Building a minibinder against a PUA-like domain, one mutant at a time

The target is the PUA-like domain of a protein annotated as rRNA small subunit methyltransferase F, from Candidatus Woesearchaeota. The site poses a mixed chemical problem. Its strands offer a greasy, aromatic face, with I4, F6, L33, Y41, F43 and Y62, and nearby loops add L47, I56 and L59. Around that lie the charges: R39, R54 and R152 are basic, while E76 is acidic. A binder has to cover the greasy part without burying unpaired charge, and answer the rim with suitable partners.

Target sequence: MQEIKFLTSREKKRLGQEIQEQWDAPLPEGQYLANNKNRYYLFTGDLADEDQRRKISSLGCYFAEQSPIGLRLSIEGAQTIGAHATKNVIDVDRSMRKAWFEGEDLSFGEGTAGQDALKDCSGFVILRYDGIVLGCGRVKEGSVQNYLSKTRRLVDPLDG

The binder was a 64-residue minibinder of three helices. Helix 2 and helix 3 are the ones to follow, along with the loop between them and the short tail.

Starting binder sequence: MEEILKEFRKELEEDKKRNGGEVSFEAYREIQERKLRQVADQLSPEELDELAFQMLIIVIELDN

Predicted structure:
């Protein structure tokens, strides 16, 4: 029924170019899979190589979803990309972190440093608090949209 | 090996039902880690890697 496939070298190259354009970051190492709903999954298993058994919990994850406006990262994708990203990254304060986890869009006050930083961002951005990546949102008219609608609050990976 | 995968699928499906019919990747990580540790002393590193990969395939199938 559902088609699951490994990305070809050409497809990985295009994905890497998109990540470079959006976040100025390299494509994380691993095996990439896609489904027919434009979702990418990353498998980083290398247990056959050495003593990687201590890292079992990092073997595979939902990575990102392709959309018409760009690549929207999962929390794991945002954490991995955000470690190297120098573009489209926004630092928030503690109150904004709380609002984010409560499912709210983030509004930045006029004339604040956050509003100025937002002016240099477009598309999807990585949110960060005190060096910790919170997730990925969409820039829109002075705010960052949170995709956690009331219908989707129950499955937010950030709550985990 | 097939028994562990059947158990993994069953537990993830039960969590999906409790989660409004949607897959929780947090639950996936927790269940995967627990099941892999149950057999870690019985399988080679290559076998554990294959088992982990098959678990990812299962969660991808359920994420639809």
């Amino acid at each position: 029924m559902q088609e699951i496939k490994f990305l070809t070298s050409r497809e990985k190259k295009r994905l890497g170019q998109e990540i470079q354009e959006q976040w100025d970051a390299p494509l994380p190492e691993g095996q990439y899979l896609a489904n027919n709903k434009n979702r990418y999954y990353l498998f980083t298993g290398d247990l056959a190589d050495e003593d990687q058994r201590r890292k079992i919990s990092s073997l595979g994850c939902y990575f990102a979803e392709q959309s018409p406006i760009g690549l929207r990262l999962s929390i794991e994708g945002a954490q991995t990309i955000g470690a190297h990203a120098t573009k489209n990254v926004i630092d928030v304060d503690r109150s904004m972190r709380k609002a984010w986890f409560e499912g709210e869009d983030l509004s930045f006050g006029e004339g604040t440093a956050g509003q100025d930083a937002l002016k240099d961002c477009s598309g999807f951005v990585i949110l960060r608090y005190d060096g910790i990546v919170l997730g990925c949102g969409r820039v829109k008219e002075g705010s960052v949209q949170n995709y956690l609608s009331k219908t989707r609050r129950l499955v937010d990976p950030l709550d985990g | 090996m097939e028994e562990i995968l059947k158990e993994f699928r069953k537990e993830l499906e039960e969590d999906k039902k409790r989660n409004g019919g949607e897959v929780s990747f947090e639950a996936y990580r927790e269940i995967q880690e627990r099941k892999l540790r149950q057999v870690a002393d019985q399988l080679s590193p290559e076998e554990l890697d294959e088992l982990a990969f098959q678990m990812l395939i299962i969660v991808i199938e359920l994420d639809n």

The structures were modelled, and every verdict on binding is a computed one, drawn from how a structure prediction model scored the interface; nothing was measured. Each mutant was compared with the parent, meaning the best design so far.

The first mutant carried three replacements on helix 3, D49A/L56T/E61R. Its computed binding went down, and the starting design stayed the parent. Neither design had a pose reliable enough to read contacts from, so the loss could not be traced to any one position.

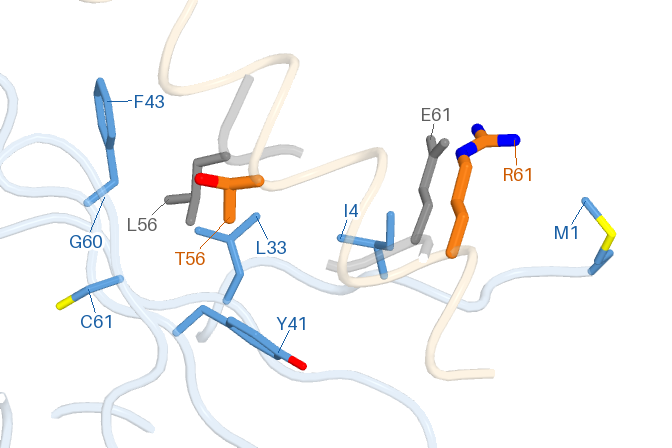
Close-up of L56T and E61R, old side chains gray, new ones orange, and target residues M1, I4, L33, Y41, F43, G60 and C61 blue. Here and below, any dashes link polar atoms that lie close in one sampled model; the text goes by what most predictions agree on, which may be fewer bonds.

The next mutant returned to position 49 with a single replacement, D49K. Computed binding went up, and D49K became the parent. The old aspartate had no dependable contacts to compare, but K49 hydrogen-bonded to the backbone of the target's G45 and packed against G45 and L47. Lysine's length probably helped, since it can reach a polar partner while its carbon chain covers a greasy one.

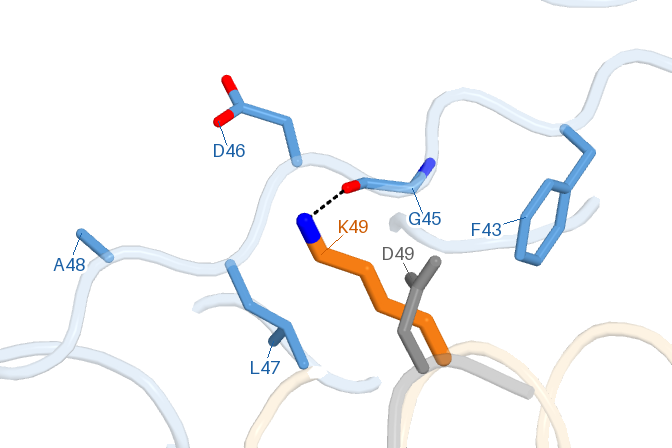
Close-up of D49K with target residues F43, G45, D46, L47 and A48.

Then came E26Q/R29N/V59M, two replacements on helix 2 and one on helix 3. This mutant was expected to be a stronger binder, and all three were carried forward. On helix 2, E26 gave up a salt bridge with R152, leaving Q26 only slight contact with R153 and V155, and R29's salt bridge with E76 became a hydrogen bond from N29. On helix 3, V59 had touched nothing steadily, whereas M59 packed against Y41. F25 lost its own packing on Y41. The new greasy contact may have outweighed the lost charge pairs, but the three were not tested apart.

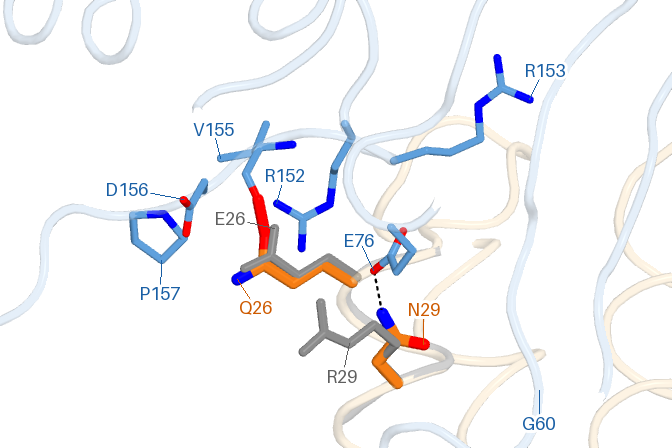
Close-up of R29N and E26Q with target residues G60, E76, R152, R153, V155, D156 and P157.

The mutant P45A/I60V/D63E changed the start of helix 3, its far end and the tail. Computed binding fell a long way, so the parent stood. In the parent, P45 packed on L47, A48 and R53, and I60 on I4, L33 and Y41. D63 paired with R39 and hydrogen-bonded to Y41, and the backbones of I60 and D63 both hydrogen-bonded to Q2. The mutant had no trustworthy pose. These were modest changes in size, so fit may have mattered, though the culprit is unknown.

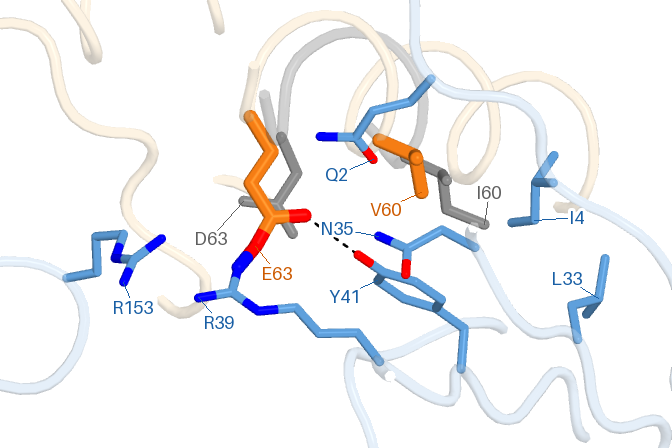
Close-up of D63E and I60V with target residues Q2, I4, L33, N35, R39, Y41 and R153.

E61A was a single replacement near the end of helix 3. It was expected to be a weaker binder, and the parent was kept. Glutamate and alanine alike made only slight contact with Q2 and I4, so the contacts do not explain the loss.

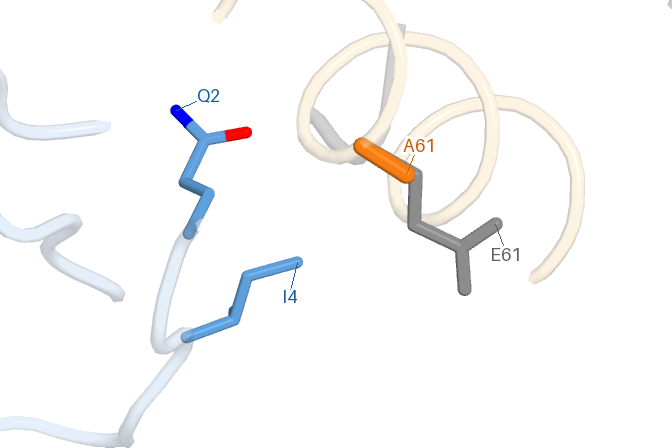
Close-up of E61A with target residues Q2 and I4.

S44L/M59I/E61Q touched the loop before helix 3 and two sites on that helix. Computed binding went down again, and nothing was carried forward. Position 44 made no steady contact either way, and position 61 kept its slight touch on Q2 and I4. I59 lost the packing on Y41 that M59 had made, although F25 regained contact there. Methionine's longer reach could account for part of the difference, but the three came together.

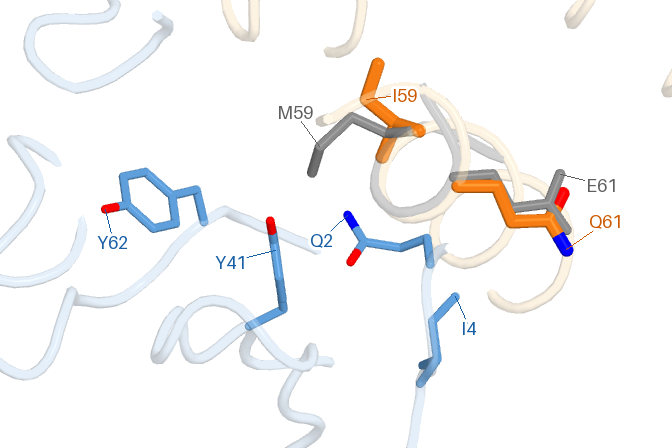
Close-up of E61Q and M59I with target residues Q2, I4, Y41 and Y62.

Q32E/L43F/E61A joined a helix 2 site, a loop site and the E61A already seen alone. This mutant was predicted to be a far weaker binder, and it was dropped. Q32 had only brushed G60 and L43 had no steady contact, yet the confident pose was gone. Since E61A alone cost less, the other two replacements probably added to the damage, by a route the contacts do not show.

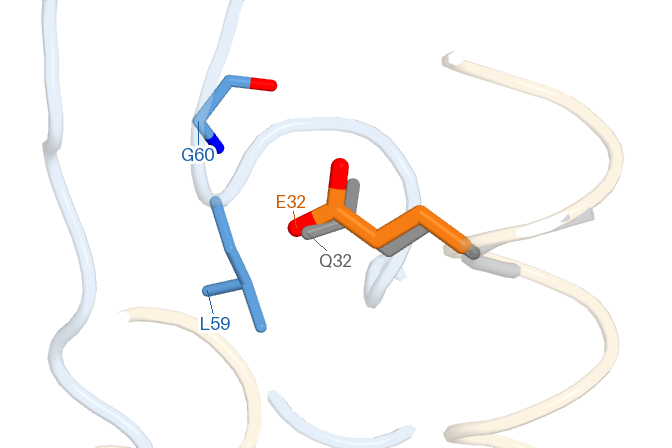
Close-up of Q32E, the mutant laid onto the earlier design's pose, with target residues L59 and G60.

P45Y/M59K replaced residues at the two ends of helix 3. Computed binding dropped steeply, and the parent stood. P45 had packed on L47, A48 and R53, and M59 on Y41; the mutant offered no reliable pose. Lysine may have been a poor substitute because it puts charge where a greasy side chain had met an aromatic ring, but tyrosine could equally be to blame.

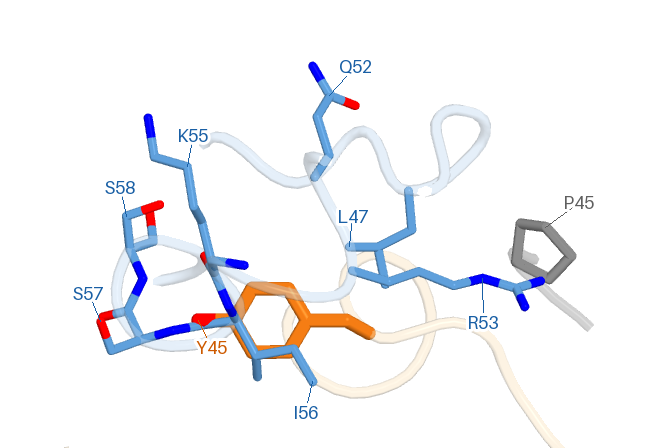
Close-up of P45Y, the mutant laid onto the earlier design's pose, with target residues L47, Q52, R53, K55, I56, S57 and S58.

V23E sat in the loop leading into helix 2. The mutant was expected to bind more weakly, and it was not kept. V23 had no steady contact and E23 gained only a light one with S149, but the whole pose shifted. Y28 lost its packing on G60 and its hydrogen bond to that residue's backbone, and A52 lost F43, while I57 gained I4. The lost contacts may explain the result better than the new side chain does.

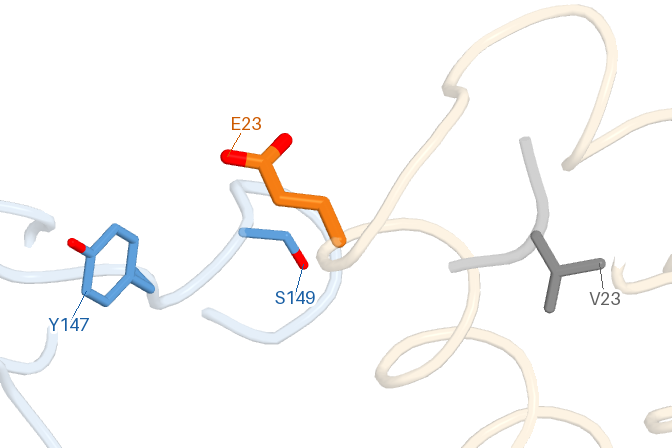
Close-up of V23E, the old binder laid onto the new pose, with target residues Y147 and S149.

F25Q/L56E put polar side chains at one greasy site on helix 2 and another on helix 3. Computed binding collapsed, and the parent remained. F25 had packed on Y62, and L56 on Y41, F43 and G60; no confident pose survived. A likely reason is polarity, as neither newcomer suits a greasy, aromatic surface, though their shares cannot be separated.

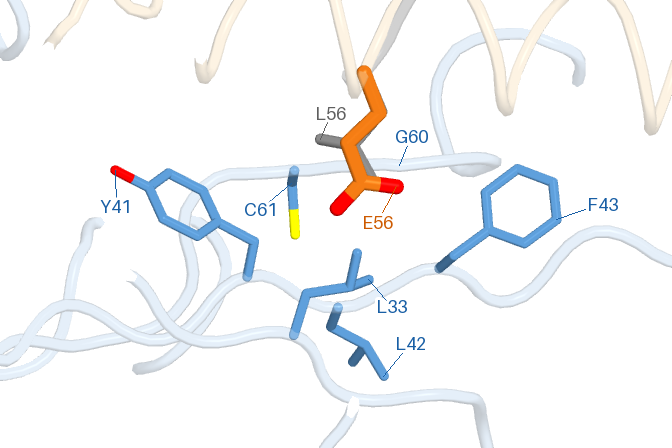
Close-up of L56E, the mutant laid onto the earlier design's pose, with target residues L33, Y41, L42, F43, G60 and C61.

S24T, alone in the loop before helix 2, was a small step in size. Even so, computed binding went down, and the serine stayed. S24 had lightly touched R152 and R153, and T24 held neither steadily. That is a thin difference, and it explains the result only weakly.

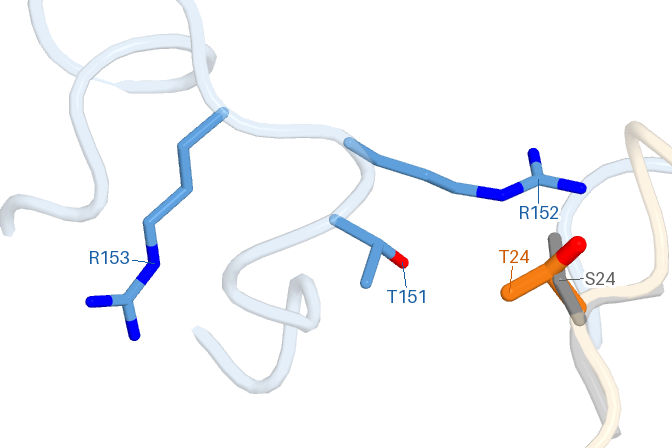
Close-up of S24T with target residues T151, R152 and R153.

F25H/Y28F exchanged two aromatic residues on helix 2 for two others. The mutant was predicted to be a stronger binder, and both replacements joined the parent. H25 still packed on Y62, plausibly because histidine is aromatic too. F28 lost the hydrogen bond to G60's backbone and kept only light contact with G60 and C61. Elsewhere L56 gained C61, and D63's backbone lost Q2. This mixed balance does not fully explain the gain.

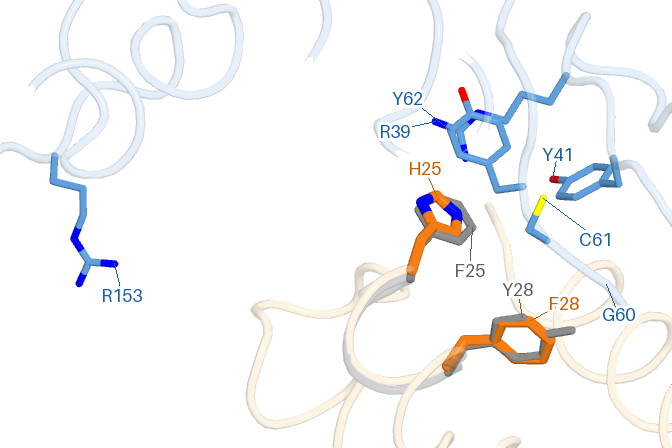
Close-up of F25H and Y28F with target residues R39, Y41, G60, C61, Y62 and R153.

N29R/Q38E/P45D added charge at two sites on helix 2 and at the start of helix 3. Computed binding was essentially unchanged, so the parent stayed. R29 packed on E76 and replaced N29's hydrogen bond with a salt bridge. D45 packed on L47, which P45 now barely met, and paired with R53. E38, like Q38, touched nothing steadily. The new charge pairs may have cost about as much as they returned.

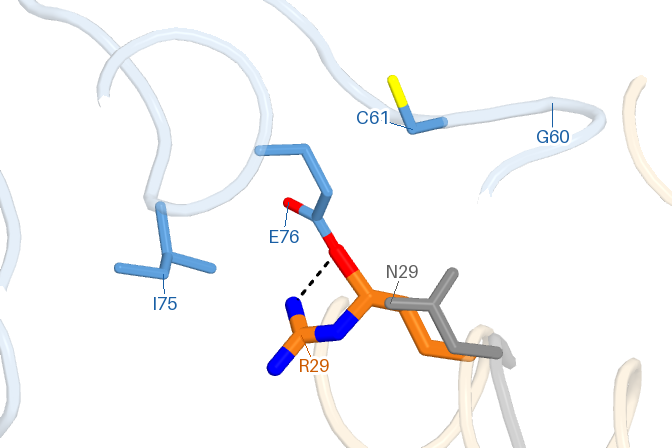
Close-up of N29R with target residues G60, C61, I75 and E76.

N29Y/E33Y/P45S placed two tyrosines on helix 2 and a serine at the start of helix 3. It was expected to be a weaker binder, and the parent was kept. Y29 held the hydrogen bond to E76 and added packing on C61 and E76. Position 33 moved from light contact with I56 and S57 to light contact with R54 and S57, and S45 only grazed L47 and R53. Contacts had, if anything, increased, so they do not account for the loss.

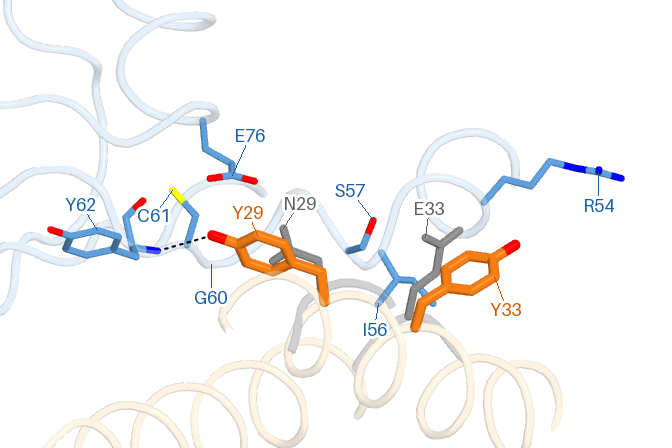
Close-up of N29Y and E33Y with target residues R54, I56, S57, G60, C61, Y62 and E76.

P45I/L56F enlarged two side chains on helix 3. Computed binding went down by a large margin, and neither was kept. I45 packed on L47 more firmly than P45 had. F56 kept L56's partners, Y41, F43, G60 and C61, and added L33 and L42. One possibility is that the added bulk carried a cost that a list of contacts cannot reveal.

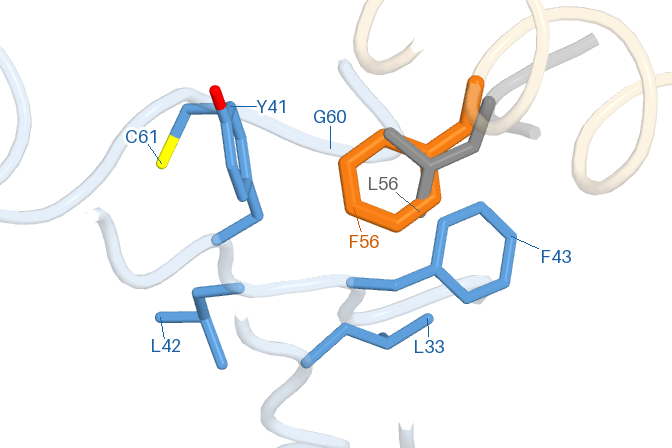
Close-up of L56F with target residues L33, Y41, L42, F43, G60 and C61.

S24D/P45D set one acid in the loop before helix 2 and another at the start of helix 3. Computed binding went up, and both became part of the parent. D24 formed a salt bridge with R152, where S24 had no steady contact. D45 packed on L47 and paired with R54. Q26 also gained packing on I75, and the backbones of A40 and L43 hydrogen-bonded to R54. Opposite charge is the simplest reading, though the two acids were not tested apart.

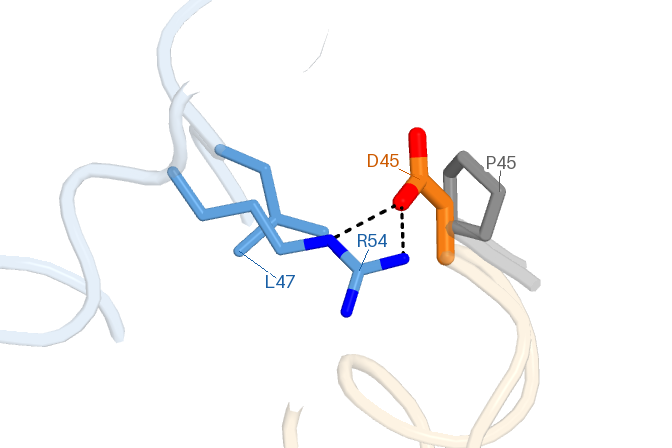
Close-up of P45D with target residues L47 and R54.

That parent was the best design overall, and its computed binding was far above that of the starting binder.

Final binder sequence: MEEILKEFRKELEEDKKRNGGEVDHQAFNEIQERKLRQVADQLSDEELKELAFQMLIIMIELDN

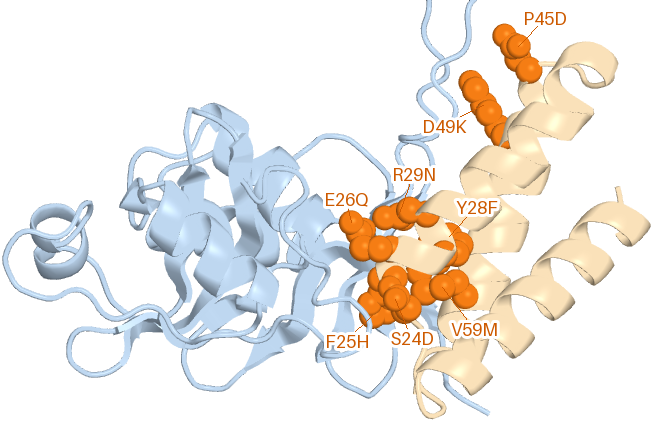
The whole final complex, target pale blue and binder pale orange, with the side chains that differ from the start as orange spheres.

What, then, does this target want? The predictions favor a greasy ridge along helix 3. A52, F53, L56, M59 and I60 cover the strand face around I4, L33, Y41 and F43. Leucine looks best at 56, where threonine, glutamate and phenylalanine all appeared in weaker mutants, and methionine at 59, where isoleucine and lysine did. Each of those came with other replacements, so the advice is provisional. At 25, an aromatic residue suits Y62.

Around that ridge, the predictions favor matched polar partners: K49 for G45 and L47, D63 for R39 and Y41, and N29 for E76. Acids at 24 and 45 suit the arginines nearby, although D45 brought no gain in its other combination. The clearest cautions come from single replacements: V23E, S24T and E61A each lowered computed binding, so those sites deserve care even where contacts look slight. Above all, avoid polar or charged groups against the greasy face, and do not assume that more contact means a stronger binder.